Mutations in a minibinder against a bacterial ester cyclase

Target, a bacterial ester cyclase: MLTEQNKALVLQFYKAFDDRQIDRALDLLAPNFIAHMAGMPKALDGEEFKQFGMAFYLAFSQGQHNFDEVIVSGDRVVTCGTFTATHLGEFQGLPPTGKQISLSIMHIDRIEDGKIVEHWGQGDALGLMQQLGVIFLPGPKLLPHILKGVASKLFKKSD

Starting binder: MDFEKLTPRQQIAYIAAQIELESNRELVDKLPDSGDEEVGRVRRHARRMAESYIANFEAVLRSD

All structures and binding effects here are computed rather than measured, and they may be mistaken.

Mutant 1. Ser23→Gly and Lys30→Asp alter the binder's first helix, where Ser23 touches target Ala38 and hydrogen-bonds to Gln122, and Lys30 lies against target Trp120. This variant is predicted to be a far weaker binder than the starting design, the first baseline. It has no reliable pose. Glycine removes a hydroxyl and aspartate covers an aromatic ring poorly, so either could be responsible.

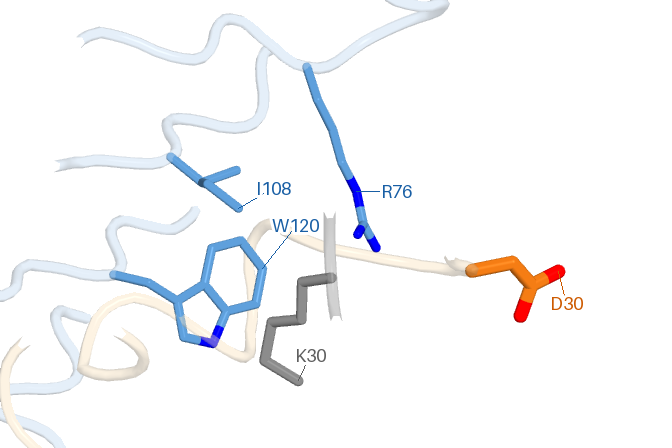
Lys30→Asp overlaid on the earlier pose near Arg76, Ile108 and Trp120, with the old side chain gray, the new orange and target residues blue. Each close-up shows one of several predicted models, with close polar atoms joined by dashes; the text goes by what most predictions agree on, which may be fewer bonds.

Mutant 2. Leu31→Lys changes a binder loop residue that rests on target Val78. The computed result is much weaker binding, with no dependable placement on the target. This nonpolar spot probably cannot accommodate a charge.

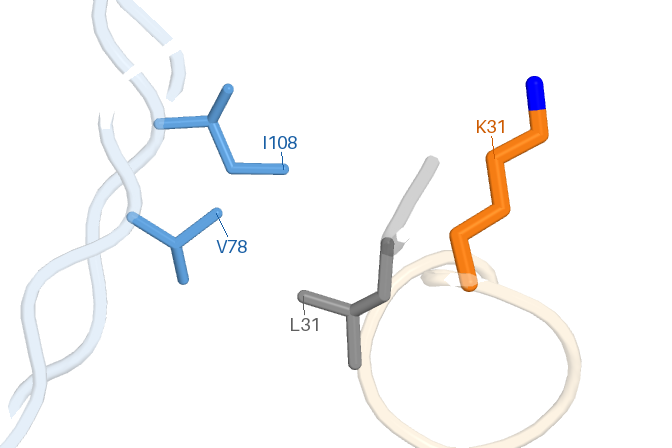
Leu31→Lys overlaid on the earlier pose near target Val78 and Ile108.

Mutant 3. Phe3→Arg removes a ring touching target Leu154, while Tyr53→Met, in the second helix, replaces a hydrogen-bonding partner of target Gln122 and the Gly123 backbone. In this mutant the modelled interaction is weakened. Arg3 finds no lasting partner, and Met53 only packs against Gln122. The missing tyrosine hydroxyl is a plausible cause, though its effect is not isolated.

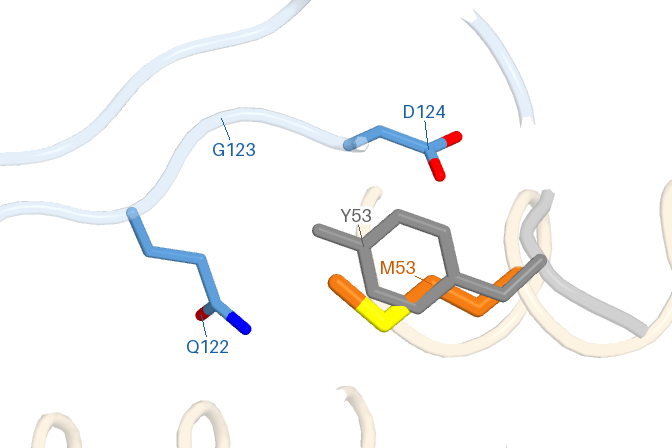
Tyr53→Met beside target Gln122, Gly123 and Asp124.

Mutant 4. Glu22→His replaces the salt-bridge partner of target Lys153, and Leu31→Val shortens the side chain on target Val78. Together they are predicted to weaken binding greatly. No trustworthy pose emerges, perhaps because the charge pair is gone, valine reaches less far, or both.

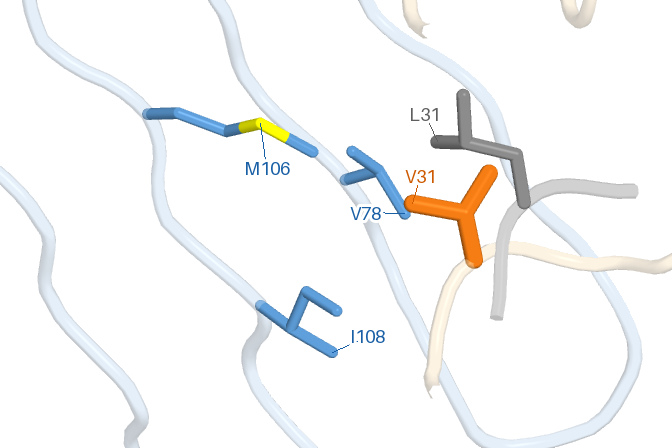
Leu31→Val near target Val78, Met106 and Ile108.

Mutant 5. Ala16→Gln and Gln18→Arg change first-helix residues with no persistent target contact. Predicted binding deteriorates against the baseline. Gln16 grazes target Ala125 and Leu126, and Arg18 meets target Leu154, which binder Phe3 leaves. Polar groups may be poor partners for these nonpolar residues.

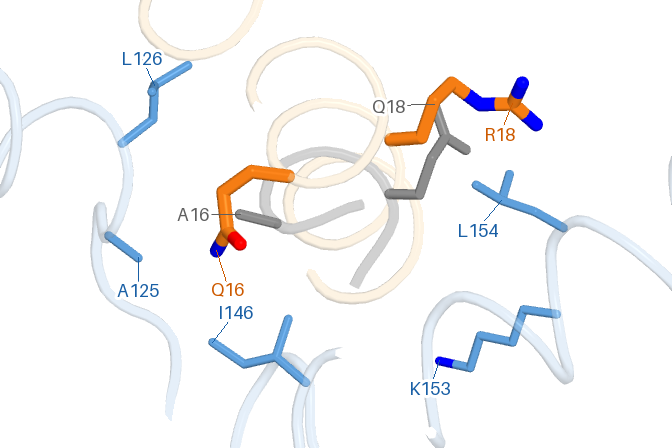
Ala16→Gln and Gln18→Arg near target Ala125, Leu126 and Leu154.

Mutant 6. Ala13→Trp and Ala59→Leu enlarge residues that only brush target Leu126 and Gln130, respectively. This variant is expected to bind more weakly than the baseline. Trp13 lies against both target residues, while Leu59 holds no contact. Binder Ser23 and Asn24 lose their hydrogen bonds to target Gln122, suggesting that added bulk shifts the first helix.

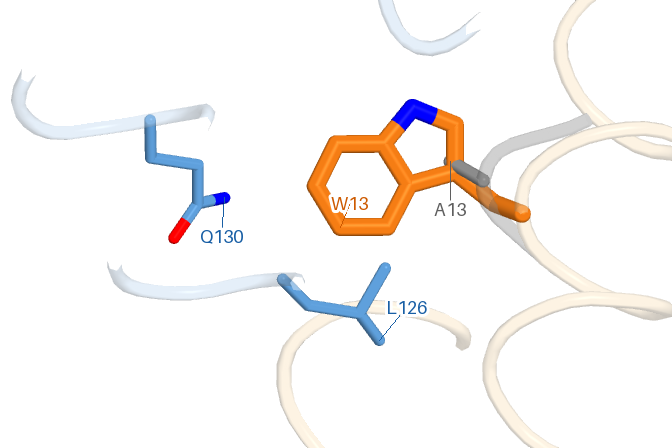
Ala13→Trp beside target Leu126 and Gln130.

Mutant 7. Arg9→Lys and Arg41→Lys conserve charge where Arg9 skims target Ile135 and Phe136 and Arg41 forms a salt bridge with target Glu69. The calculation gives weaker binding. Lys9 packs against Ile135 and Lys41 keeps the bridge. Binder Phe3 leaves target Leu154, but the contacts offer no clear explanation.

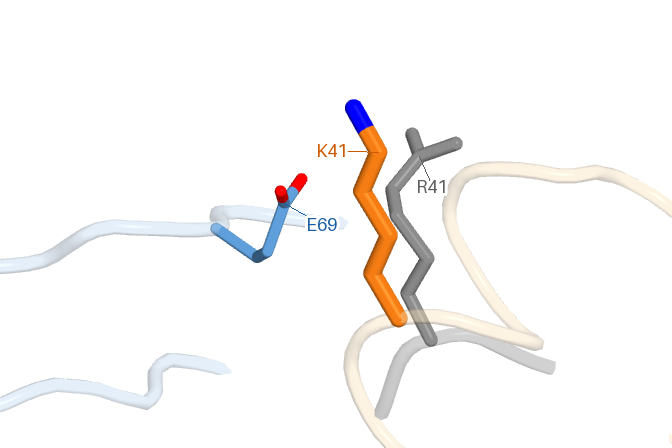
Arg41→Lys beside target Glu69.

Mutant 8. Glu20→Asp shortens a first-helix acid that hydrogen-bonds to the backbone of target Ala125 and Leu126, close to the like-charged Asp124. The modelled interaction is strengthened, and this mutant becomes the baseline. Asp20 keeps those bonds, packs against Asp124 and Ala125, and bonds through its own backbone to target Gln122. The shorter side chain probably lets the helix sit closer, despite the neighboring charge. Binder Phe3 again leaves target Leu154, so that contact appears dispensable.

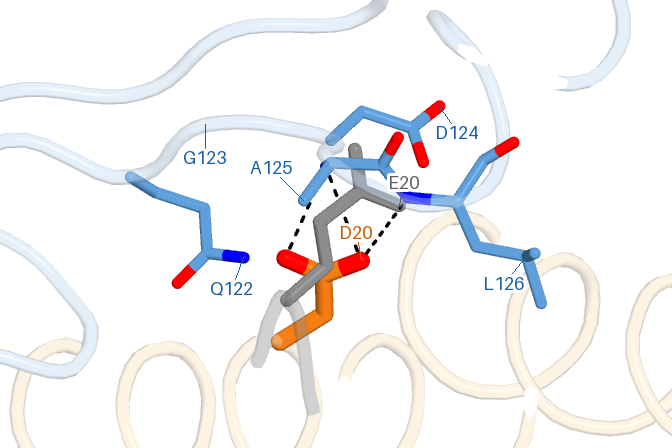
Glu20→Asp beside target Gln122 through Leu126.

Mutant 9. Arg9→Leu changes the residue on target Ile135, and Asp20→Arg reverses the charge at the backbone of target Ala125 and Leu126. The pair is predicted to weaken binding severely, leaving no credible pose. Arginine might seem suited to target Asp124, but it cannot accept backbone hydrogen bonds as aspartate does. Leu9 may also contribute.

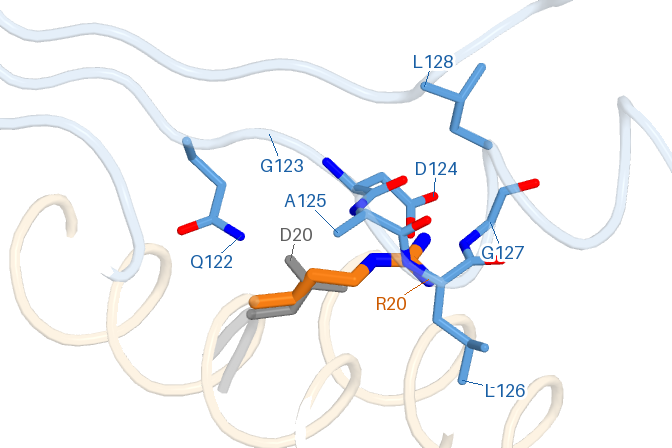
Asp20→Arg overlaid on the earlier pose near target Gln122 through Leu128.

Mutant 10. Arg41→Tyr replaces the partner of target Glu69, and Asn56→Thr alters a second-helix residue that touches target Leu126 and hydrogen-bonds to Gln130. Computed binding falls far below the baseline, and the placement is uncertain. Tyrosine cannot form the salt bridge, and branched threonine may suit the helix poorly.

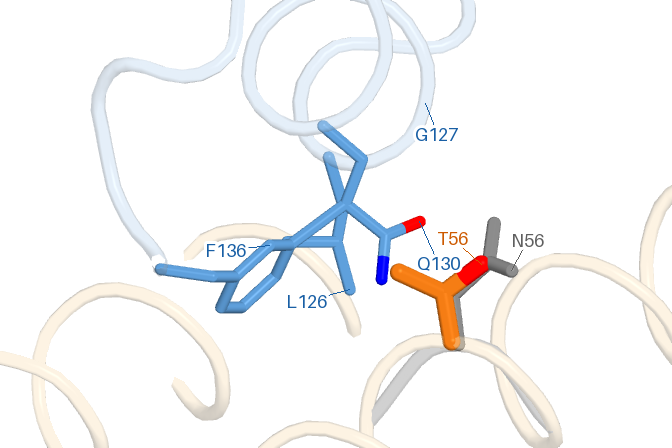
Asn56→Thr overlaid on the earlier pose near target Leu126 and Gln130.

Mutant 11. Lys30→Glu puts an acid where lysine lies on target Ile108 and Trp120, and Arg41→Tyr again changes the partner of target Glu69. This variant is predicted to be a much weaker binder, without a settled pose. Sharing Tyr41 with mutant 10 points toward the lost salt bridge, although mutant 1 also casts suspicion on an acid at binder position 30.

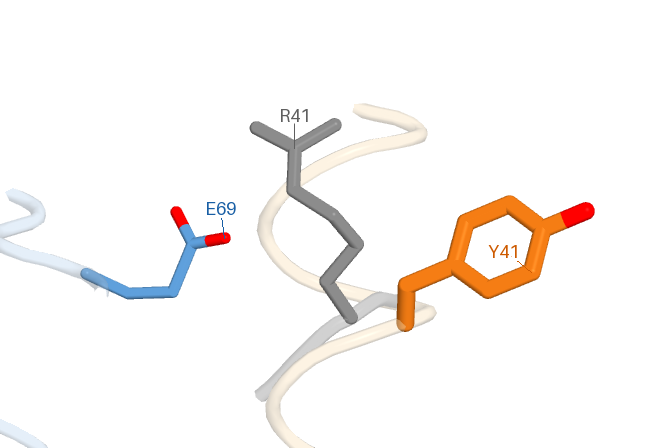
Arg41→Tyr overlaid on the earlier pose beside target Glu69.

Mutant 12. His45→Trp enlarges a second-helix residue that touches target Cys80 and Gly81 and hydrogen-bonds to the Ile105 backbone; Asn56→Arg lengthens the one on target Leu126 and Gln130. The computed outcome is far weaker binding. Arg56 gains a salt bridge with target Asp124, but Trp45 lacks the backbone bond, and binder residues 20, 23 and 24 lose their bonds to target Gln122. The larger side chains probably disturb the fit.

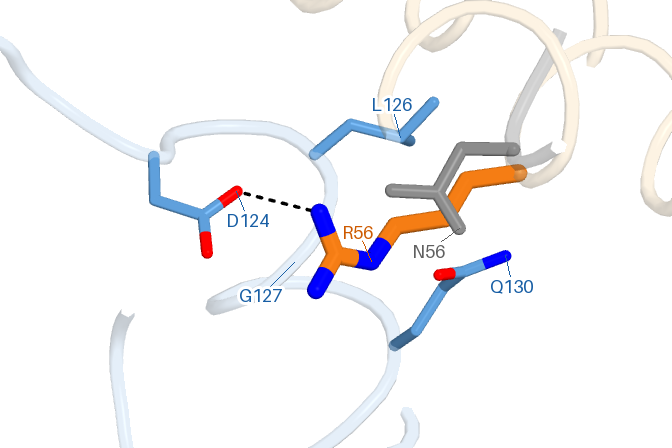
Asn56→Arg near target Asp124, Leu126 and Gln130.

Mutant 13. Asn24→Ile and Lys30→Leu make the first helix more hydrophobic where the Asn24 backbone bonds to target Gln122 and Lys30 lies on target Ile108 and Trp120. The predicted interaction is strengthened, and both mutations enter the baseline. Ile24 packs against Gln122, which also gains a bond from the binder's Asp20 side chain. Leu30 covers the same residues as lysine without a charge, plausibly a better match, though the credit cannot be divided.

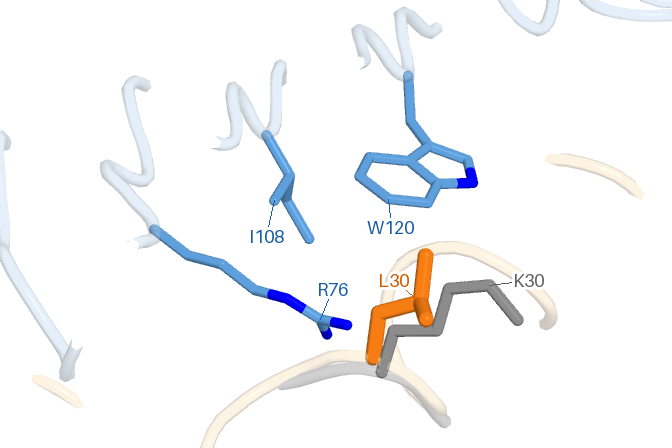
Lys30→Leu near target Arg76, Ile108 and Trp120, with the old binder overlaid on the new pose.

Mutant 14. Asn56→Ser shrinks the residue against target Leu126 and Gln130. It leaves predicted binding about as it is, and the baseline retains asparagine. Ser56 still touches Leu126 and hydrogen-bonds to Gln130, so a small, unbranched polar residue seems sufficient.

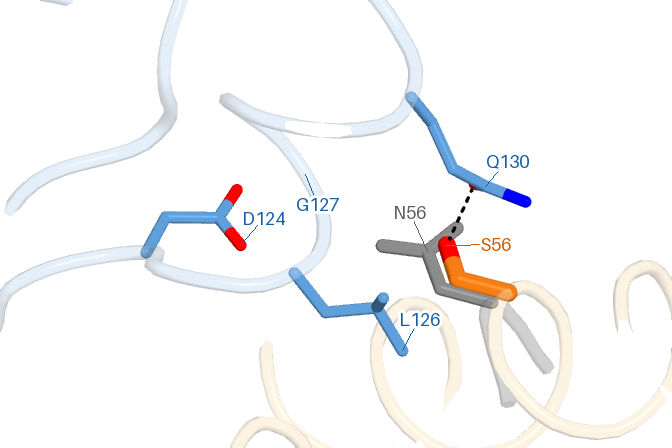
Asn56→Ser near target Asp124, Leu126 and Gln130.

Mutant 15. Leu31→Tyr enlarges the loop residue on target Val78 and Met106, and Ala46→Val enlarges a second-helix residue that grazes Met106. Modelled binding declines from the baseline. Tyr31 spreads over target Ser73, Arg76, Val78 and Ile108, and Val46 meets Met106. However, binder Pro32 leaves Ser73 and Asp20 loses its side-chain bond to target Gln122, suggesting that crowding displaces established contacts.

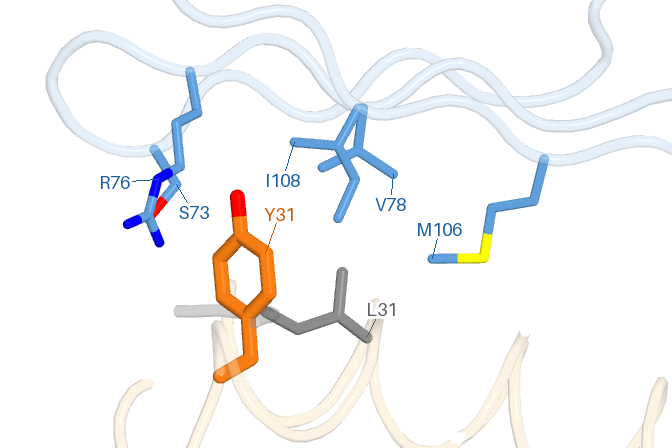
Leu31→Tyr among target Ser73, Arg76, Val78, Met106 and Ile108.

Mutant 16. Leu27→Met alters a first-helix residue on target Met106, Trp120 and Gln122, while Ala59→Ser changes one just reaching target Gln130. This variant is predicted to be a stronger binder and becomes the baseline. Met27 extends the packing to target His107 and Ile108, whereas Ser59 remains marginal. Flexible methionine fitting along the target's strands is the likelier cause, though it is not tested alone.

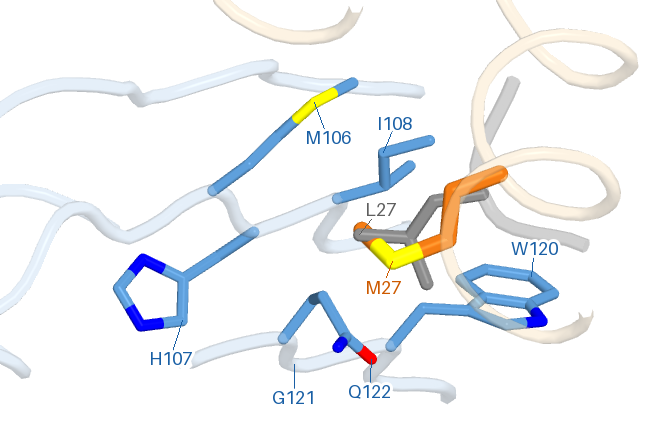
Leu27→Met against target Met106, His107, Ile108, Trp120 and Gln122.

Mutant 17. Ala16→Ile enlarges a residue in slight contact with target Leu126. Computed binding is essentially unaltered, so alanine stays. Ile16 packs against target Ala125, Leu126 and Met129, but binder Tyr53 loses its bond to the target's Gly123 backbone. The gain and loss may cancel.

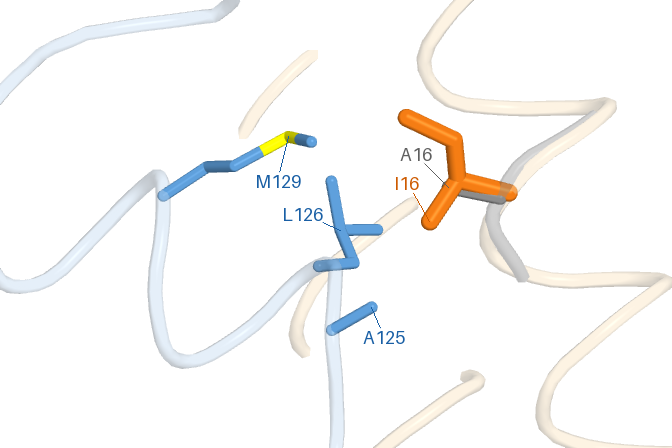
Ala16→Ile beside target Ala125, Leu126 and Met129.

Mutant 18. Asp20→Gly removes the side chain that hydrogen-bonds to target Gln122 and the Ala125 backbone. The modelled interaction is greatly weakened. Gly20 makes only a backbone bond to Gln122, and binder Tyr53 loses its bond to target Gly123. The carboxylate probably anchors this region, and glycine may also loosen the helix.

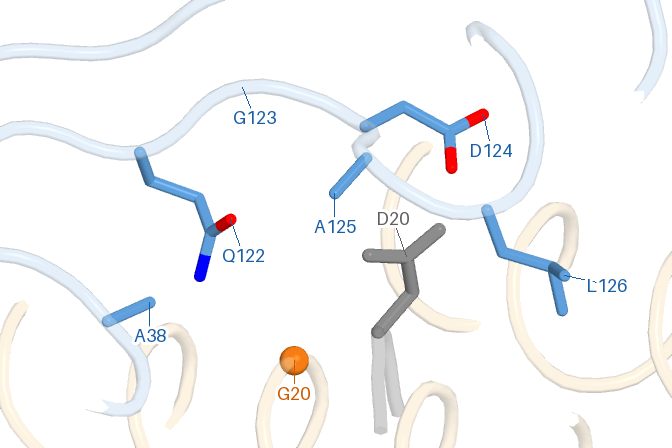
Asp20→Gly near target Ala38 and Gln122 through Leu126.

The best design overall is mutant 16, which carries Glu20→Asp, Asn24→Ile, Leu27→Met, Lys30→Leu and Ala59→Ser. It has a confidently modelled interface and is predicted to bind far better than the starting binder.

Final binder: MDFEKLTPRQQIAYIAAQIDLESIREMVDLLPDSGDEEVGRVRRHARRMAESYIANFESVLRSD

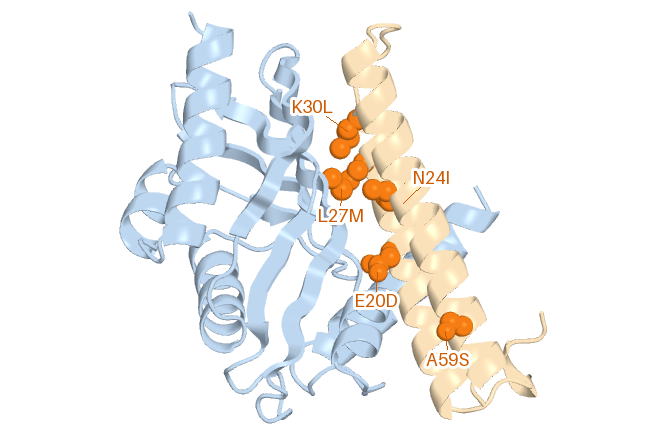
The final complex, with the target pale blue, the binder pale orange and side chains that differ from the start as orange spheres.

The predictions favor a binder that pairs hydrophobic packing with well-placed polar groups. Over target Val78, Met106, Ile108 and Trp120, they favor nonpolar side chains of moderate size: binder Met27, Leu30 and Leu31, with Ile24 and Met49 nearby. Around target Gln122 to Ala125, they favor a short acid at binder position 20, alongside the hydroxyls of Ser23 and Tyr53.

Along the binder's second helix, the preferred designs keep Arg41 opposite target Glu69, His45 against the target backbone at Gly81 and Ile105, and asparagine or serine at position 56 beside target Gln130. Support for Ser23, Arg41, His45 and Tyr53 is less direct, since each is changed only in paired mutations.

The clearest things to avoid in the binder are lysine at position 31 and glycine at 20. Paired mutations also argue against acids at 30, arginine at 20, tyrosine at 41 and extra bulk that displaces the hydrogen bonds to target Gln122. Added contact alone does not ensure tighter predicted binding.